Scientist: The starting design is a nanobody against a putative zinc ribbon domain-containing protein from Chitinophagaceae.

The target sequence is: MKNRQLCQSCSMPIEDPVLRGTQKDGSKSSEYCKYCYQDGAFVDPALTLDEMRSIVIRKMEENKIPEDIIEVAVSSLPHLKRWNQASLKR

The starting nanobody is: QVQLVESGGGVVQPGRSLRLSCAASGFTSDVYRMGWYRQAPGKQRELVASILSLSSSTNYADSVKGRFTISRDNSKNTMYLQMNSLKPEDTAVYYCARYDYFMYTPQEPKGYWGQGTQVTVSS

The predicted pose of the binder on its target:
């Protein structure tokens, strides 16, 4: 099984550095995509997990991703670093 | 091409109401968040209220809950902010903002802002 590097906010694959977000110093994030994270901060910091689910579903549907793959991505969201309560307590 | 046009600002007495409108044109995405932000002199810009295009999901700053209501008319591509029981603390420039989500697409993410409209609440 191949370990994929996924955005820890929206589960988008970010192996391609072009898709990675940026830290405050302009360097590439290893954890977040450019649509979620810029300048060392989340683009939409008030976004809730339920809202992220809706956005991911709709964007994956627009890109014609099969429903079973959408379900996997959406079910993974609560476990990502951004949404996981254990990560948030640091 | 894309445009956010705000209207409805003005000068009112405390306790009165205003309704702000933000008309959007030229946008092609239907996955977005629109909202109202405000900035008083010497203060940081703060979120007042926002609404997600995909649902009736809304978010309000604690200082306006129960007094302000955000809504959207999809047929007119217009977002509204009903501001009731206005207080002097609500005095600020109010900005309409829109963020289109581009996840799983090649387009660059962009946020869009209107020009701002002044709301002044004074006795």
């Amino acid at each position: 099984m191949k370990n994929r590097q996924l955005c820890q906010s929206c589960s988008m694959p970010i192996e391609d550095p072009v898709l990675r977000g940026t830290q405050k110093d302009g360097s590439k994030s290893s954890e977040y995509c450019k649509y979620c994270y810029q300048d060392g901060a989340f683009v939409d910091p008030a976004l809730t997990l339920d809202e992220m689910r809706s956005i991911v579903i709709r964007k994956m549907e627009e890109n014609k991703i099969p429903e079973d793959i959408i379900e996997v991505a959406v079910s993974s969201l609560p476990h990502l670093k951004r949404w996981n309560q254990a990560s948030l307590k640091r | 091409q894309v445009q956010l046009v705000e209207s409805g600002g003005g000068v009112v007495q405390p306790g009165r109401s205003l309704r702000l409108s933000c008309a959007a044109s030229g946008f092609t995405s239907d996955v977005y968040r629109m909202g109202w932000y405000r900035q008083a002199p010497g203060k940081q810009r703060e979120l007042v209220a926002s609404i997600l295009s995909l649902s009736s999901s809304t978010n309000y700053a604690d200082s306006v809950k129960g007094r302000f209501t955000i809504s959207r008319d999809n047929s007119k591509n217009t977002m509204y902010l009903q501001m009731n029981s206005l207080k002097p603390e609500d005095t600020a420039v109010y900005y309409c903002a829109r963020y289109d989500y581009f996840m799983y697409t090649p387009q660059e993410p962009k946020g869009y802002w209107g020009q701002g409209t002044q709301v002044t609440v004074s006795s």

How does it sit on the target?

Colleague: The structures and outcomes here are all computed, with no measured affinity behind them. Numbering is sequential along each chain, without an antibody scheme.

All three binding loops take part. CDR1 and CDR2 lie against a target helix, where the binder's Val31, Leu52 and Leu54 gather around the target's Ile55. The binder's Asp30 forms a salt bridge with the target's Arg58, though it also sits near the like charge of the target's Glu62. The binder's Arg33 pairs with the target's Asp44 and Glu51. CDR3 spans the helix and the neighbouring target loops, using both side chains and backbone, with much of its contact centred on the target's Tyr35.

Scientist: What does Y104I do in the binder's CDR3?

Colleague: Predicted binding is weaker than for the starting design. Tyr104 rests against the target's Met12, Lys59 and Met60, and its backbone hydrogen bonds to the target's Asn63. The isoleucine mutant has no reliable pose, so its contacts are unknown. A short, branched side chain probably cannot cover the surface that the ring does.

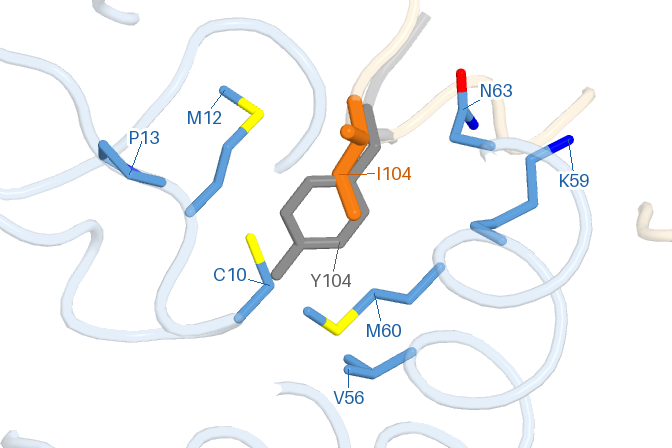
Y104I is shown with the old side chain gray, the new one orange and target residues, including Met12, Lys59, Met60 and Asn63, blue. Throughout, dashed lines are the polar contacts of just the one model drawn; the description keeps to bonds found in a majority of the models.

Scientist: How about S57T, in CDR2?

Colleague: It is predicted to be tolerated, with essentially no change. Ser57 hydrogen bonds to the target's Glu51, whereas threonine simply leans against it. Elsewhere, the binder's Tyr104 gains a hydrogen bond to the backbone of the target's Met12. These changes may offset each other, and serine stays.

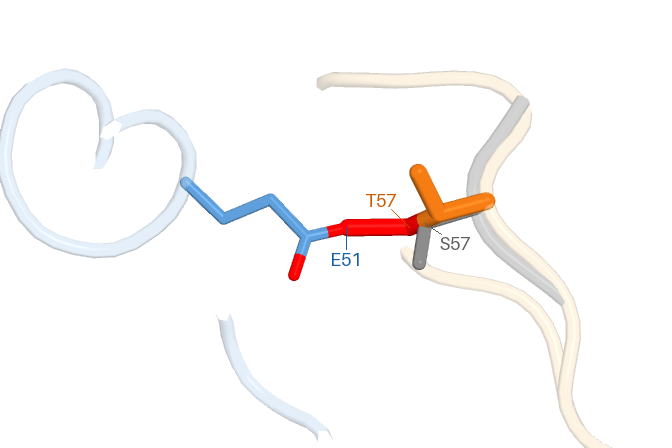
S57T is shown beside the target's Glu51, with the old binder laid onto the new pose.

Scientist: And Y99D, in CDR3?

Colleague: Predicted affinity is about the same. Tyr99 hydrogen bonds to the backbone of the target's Tyr35 and touches the target's Val43, while aspartate makes no lasting contact. The bond from the binder's Tyr104 to the target's Met12 backbone appears here too and may compensate. The starting design remains the best design so far.

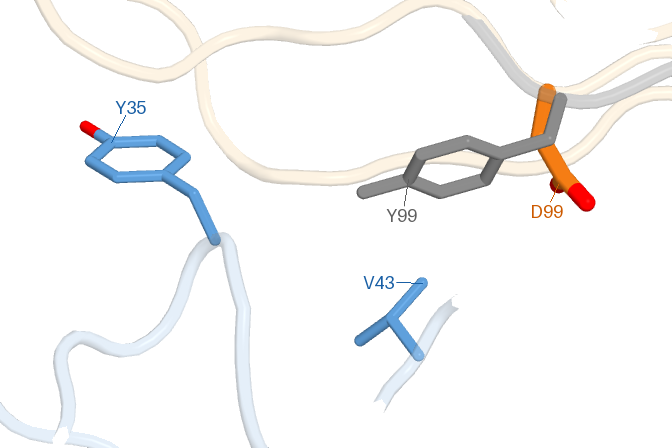
Y99D is shown with the target's Tyr35 and Val43.

Scientist: What happens with L54Y, in CDR2?

Colleague: This replacement is predicted to be damaging. Leu54 lies along the helix, against the target's Ser54, Ile55 and Arg58. With tyrosine, the binder cannot be placed with confidence. The longer, rigid ring may fit poorly where leucine sits.

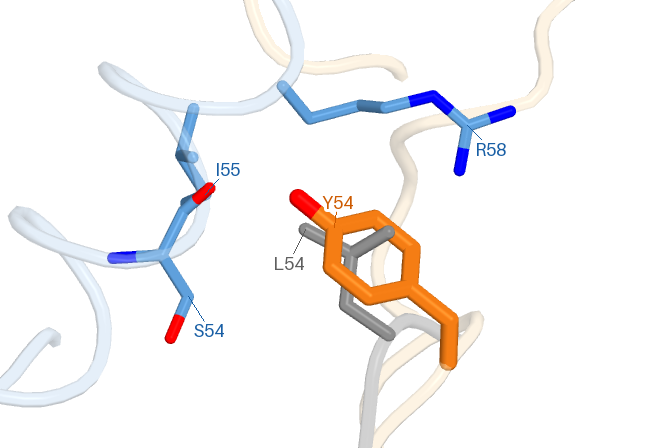
L54Y is shown near the target's Ser54, Ile55 and Arg58, with the mutant laid onto the earlier design's pose.

Scientist: What about L54G at the same position?

Colleague: Predicted affinity is lower than for the best design so far. Glycine removes the side chain that meets the helix, and the pose is again uncertain. Taken with the tyrosine result, this suggests a preference for a medium-sized hydrophobic residue, so leucine stays.

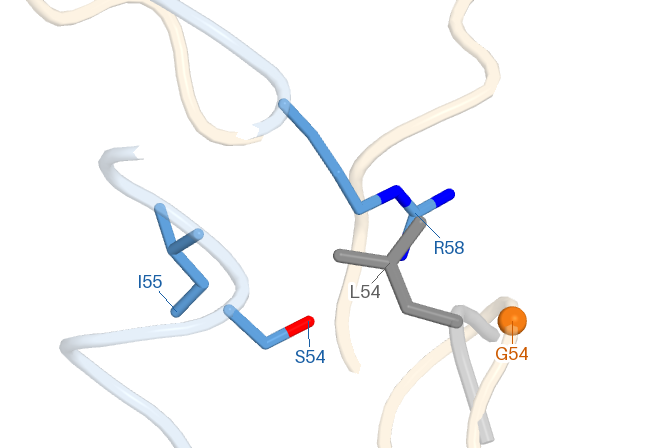
L54G is shown with the target's Ser54, Ile55 and Arg58.

Scientist: How does F102V, in CDR3, fare?

Colleague: Predicted binding is much stronger, and this mutant becomes the best design so far. Both phenylalanine and valine rest against the target's Tyr35, so the contacts do not explain the gain. Valine is smaller and branches close to the backbone, which might suit the shape of the loop. Val102 is carried forward.

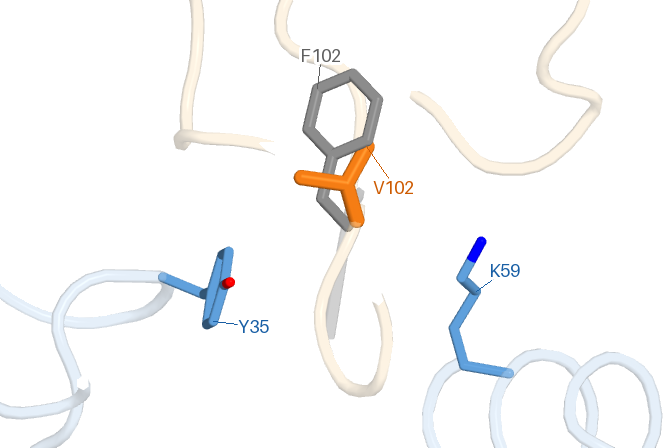
F102V is shown beside the target's Tyr35 and Lys59.

Scientist: On that background, what does L52F do in CDR2?

Colleague: It is predicted to be advantageous, and Phe52 joins Val102 in the best design so far. Like leucine, phenylalanine contacts the target's Glu51 and Ile55, while the binder's Leu54 loses its contact with that isoleucine. The broader ring may cover this part of the helix more fully, though it gains no new partner.

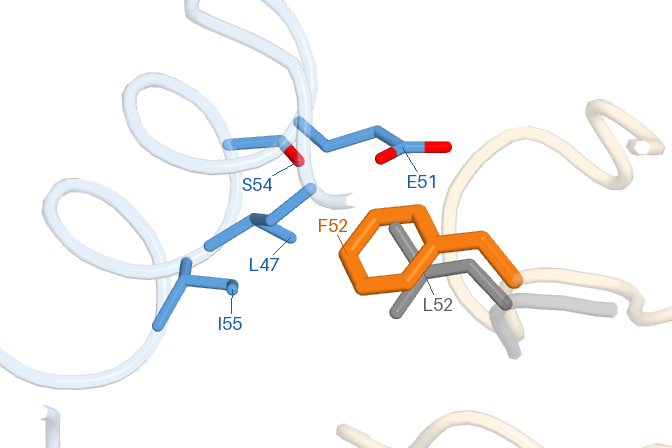
L52F is shown among the target's Leu47, Glu51, Ser54 and Ile55.

Scientist: What is the effect of Y99R, in CDR3?

Colleague: Predicted binding is weaker. Arginine gives up tyrosine's hydrogen bond to the target's Tyr35 backbone. It still touches the target's Val43, now bonds to that residue's backbone, and forms a salt bridge with the target's Asp44. Elsewhere, the binder's Tyr104 gains a bond to the target's Met12 backbone, but the binder's Met103 loses contact with the target's Lys59. The new salt bridge may not repay the cost of drawing a charge out of water, so tyrosine stays.

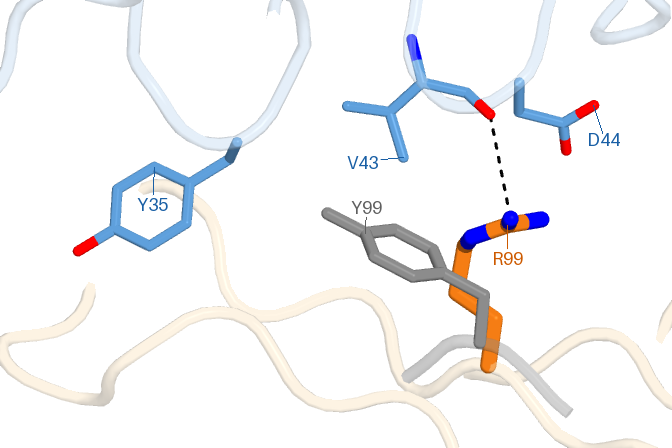
Y99R is shown with the target's Tyr35, Val43 and Asp44.

Scientist: And Y101I, further along that loop?

Colleague: Predicted affinity is far lower. In the best design so far, Tyr101 hydrogen bonds to the target's Asp44, lies against its Leu47 and Ile55, and makes a backbone hydrogen bond to its Lys59. No dependable pose emerges with isoleucine. It is hydrophobic, but lacks the reach and the polar tip that probably let tyrosine serve both kinds of partner.

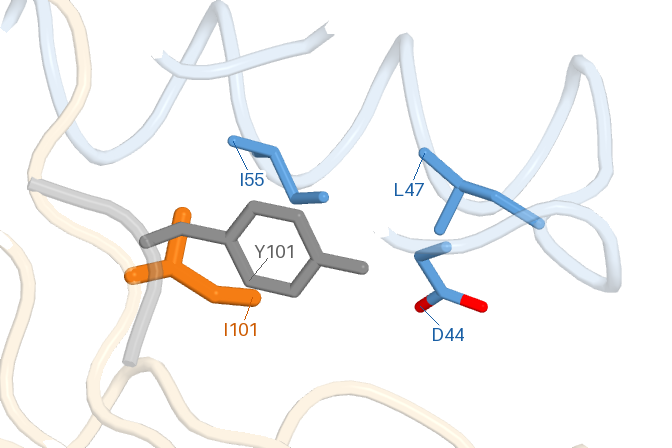
Y101I is shown near the target's Asp44, Leu47 and Ile55.

Scientist: How does CDR1 respond to V31I?

Colleague: The replacement is predicted to be damaging. Valine and isoleucine both sit against the target's Ile55, Arg58 and Lys59, so the contacts offer no clear reason. Perhaps the fit against the helix is already too close for the extra carbon.

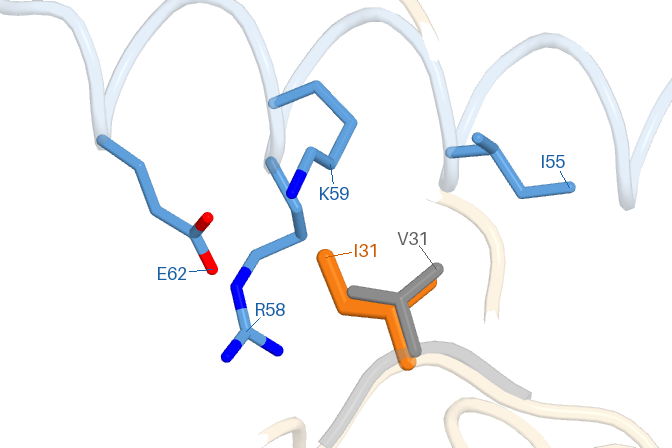
V31I is shown with the target's Ile55, Arg58, Lys59 and Glu62.

Scientist: What about Y104E, in CDR3?

Colleague: This mutant's predicted binding is much weaker. In the best design so far, Tyr104 covers the target's Met12 and Met60 and bonds through its backbone to the target's Asn63. With glutamate, the placement is unreliable. A charged group is probably a poor partner for methionines, and since isoleucine also falls short, ring shape may matter as well as hydrophobicity.

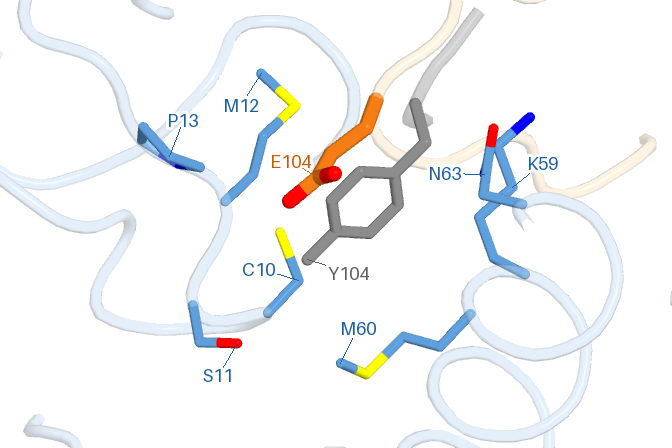
Y104E is shown among target residues including Met12, Lys59, Met60 and Asn63.

Scientist: What does E108Q do in the same loop?

Colleague: It lowers predicted affinity. Glu108 forms a salt bridge with the target's Lys34, and glutamine keeps only a hydrogen bond to it. The side chains are nearly the same size, which points to the negative charge as the useful feature.

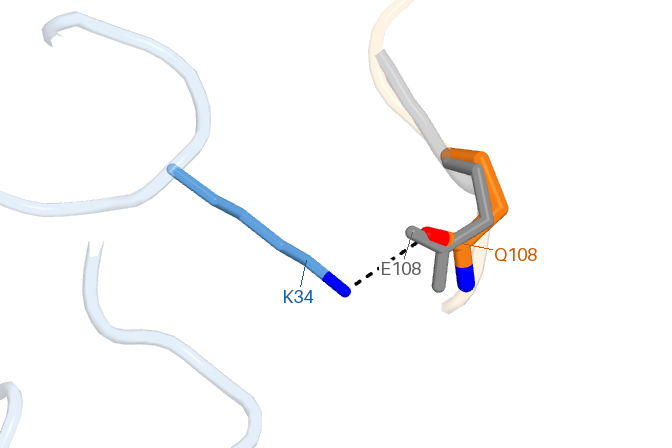
E108Q is shown beside the target's Lys34.

Scientist: And T105L, also in CDR3?

Colleague: That is predicted to be severely damaging. The backbone hydrogen bond from this position to the target's Tyr35 survives, but the binder's neighbouring Tyr104 loses its backbone bond to the target's Asn63. Threonine may help hold a local loop shape that the larger leucine disturbs. A side chain can matter even when the residue meets the target through its backbone.

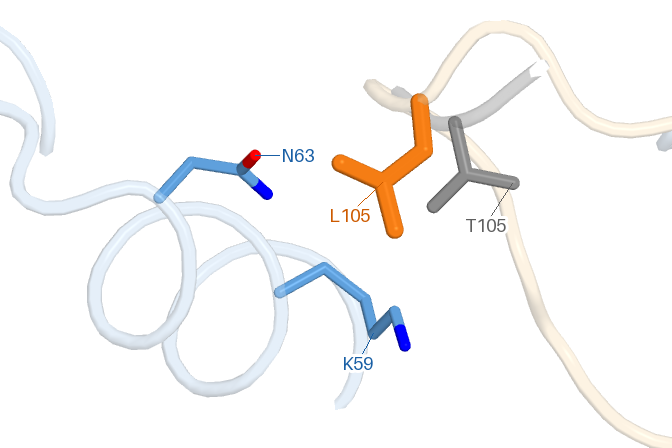
T105L is shown with the target's Lys59 and Asn63.

Scientist: How does M103Q, in the middle of CDR3, turn out?

Colleague: Predicted binding is far weaker. In the best design so far, Met103 reaches between the target's loops and helix, touching Cys10, Tyr35, Ile55 and Lys59 there. Glutamine retains only the Tyr35 contact. Its length is similar, so its polar amide is the likely mismatch in these largely hydrophobic surroundings.

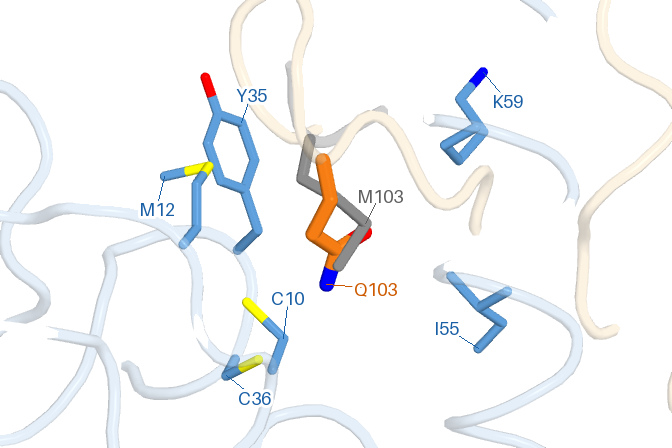
M103Q is shown among target residues including Cys10, Tyr35, Ile55 and Lys59.

Scientist: What happens with F52H, in CDR2?

Colleague: The mutant has much lower predicted affinity. Phe52 lies against the target's Glu51 and Ile55, while histidine leaves the binder without a trustworthy pose. Leucine and phenylalanine both make those contacts, so the position seems to need a nonpolar surface, which histidine's smaller, polar ring supplies poorly. Phe52 stays.

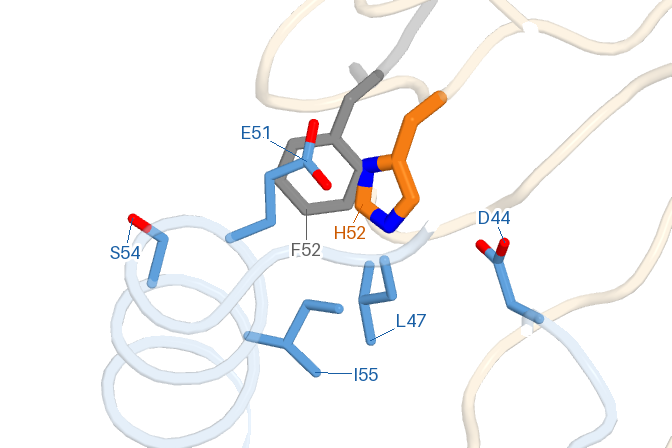
F52H is shown near target residues including Leu47, Glu51 and Ile55.

Scientist: What about Y101Q, in CDR3?

Colleague: Predicted binding is weaker. Glutamine keeps the contact with the target's Ile55 and the backbone bond to its Lys59, but loses tyrosine's contacts with the target's Asp44 and Leu47. The binder's Gln107 also loses its backbone bond to the target's Tyr35, although the binder's Met103 now touches the target's Met12. The penalty is milder than with isoleucine, perhaps because a longer, flexible side chain can do part of tyrosine's job.

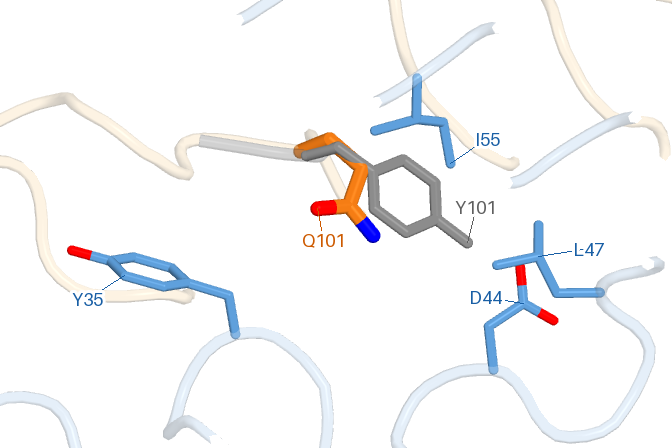
Y101Q is shown with the target's Tyr35, Asp44, Leu47 and Ile55.

Scientist: And M103V, in that loop?

Colleague: It is predicted to be highly damaging. Valine touches only the target's Tyr35, losing methionine's contacts with the target's Cys10, Ile55 and Lys59. Glutamine offers length and valine offers hydrophobicity, but this site appears to require both together.

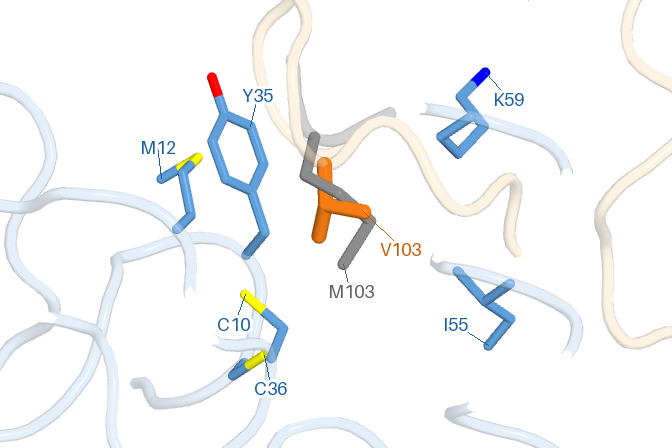
M103V is shown with target residues including Cys10, Tyr35, Ile55 and Lys59.

Scientist: What is the effect of Q107P, in CDR3?

Colleague: Predicted affinity is far lower. Gln107 uses its backbone to hydrogen bond to the target's Tyr35, and the proline mutant cannot be positioned reliably. Proline has no backbone amide hydrogen and restricts how the chain bends. Either property could disrupt this stretch of the loop.

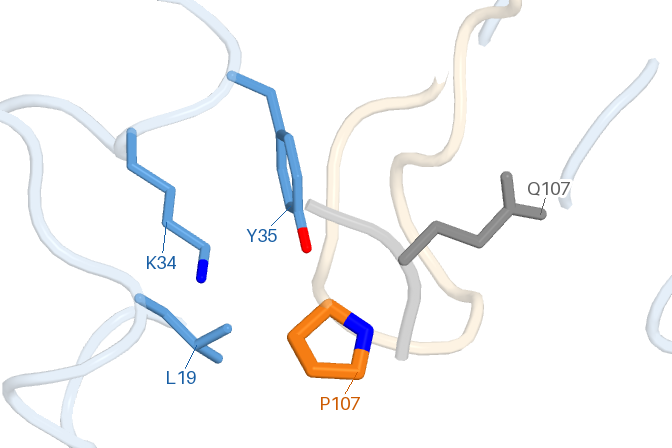
Q107P is shown near the target's Leu19, Lys34 and Tyr35.

Scientist: How does G111T, near the base of CDR3, fare?

Colleague: Predicted affinity is higher, so Thr111 is kept in the best design so far. Neither glycine nor threonine is in sustained contact with the target, so direct contacts do not account for it. Threonine allows fewer backbone shapes and might steady the loop in its binding conformation.

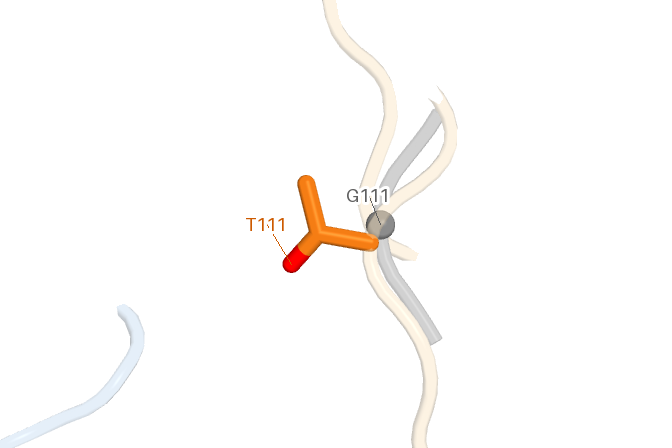
G111T is shown with no target residue close enough to be drawn.

Scientist: Which design comes out best overall?

Colleague: It is the one combining F102V, L52F and G111T. Its predicted binding is much stronger than that of the starting design, and its interface is modelled with confidence.

Its sequence is: QVQLVESGGGVVQPGRSLRLSCAASGFTSDVYRMGWYRQAPGKQRELVASIFSLSSSTNYADSVKGRFTISRDNSKNTMYLQMNSLKPEDTAVYYCARYDYVMYTPQEPKTYWGQGTQVTVSS

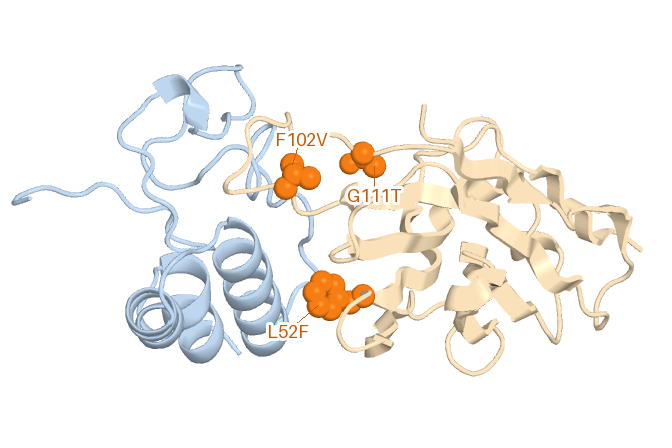
The whole final complex is shown with the target pale blue, the binder pale orange and the side chains changed by L52F, F102V and G111T as orange spheres.

Scientist: So what does this target want from a binder?

Colleague: The predictions favor closely fitted hydrophobic side chains along the helix around the target's Ile55. On the binder, that means valine at 31, phenylalanine at 52 and leucine at 54. In CDR3, they favor Tyr101 for its ring and polar tip, a long nonpolar Met103, and an aromatic Tyr104 against the target's methionines.

Around the target's Tyr35, they favor a compact Val102 on the binder and a loop that preserves the backbone bonds from its Thr105 and Gln107. A negative charge at binder position 108 suits the target's Lys34, and threonine is preferred to glycine at binder position 111. The binder has some freedom at 57, which accepts threonine, and at 99, which accepts aspartate but not arginine.

On the binder, the predictions argue against polar replacements at 52 and 103, a short side chain at 103, and removal of the rings at 101 and 104. They also disfavor extra bulk at 31 or 105, large size changes at 54, and proline at 107.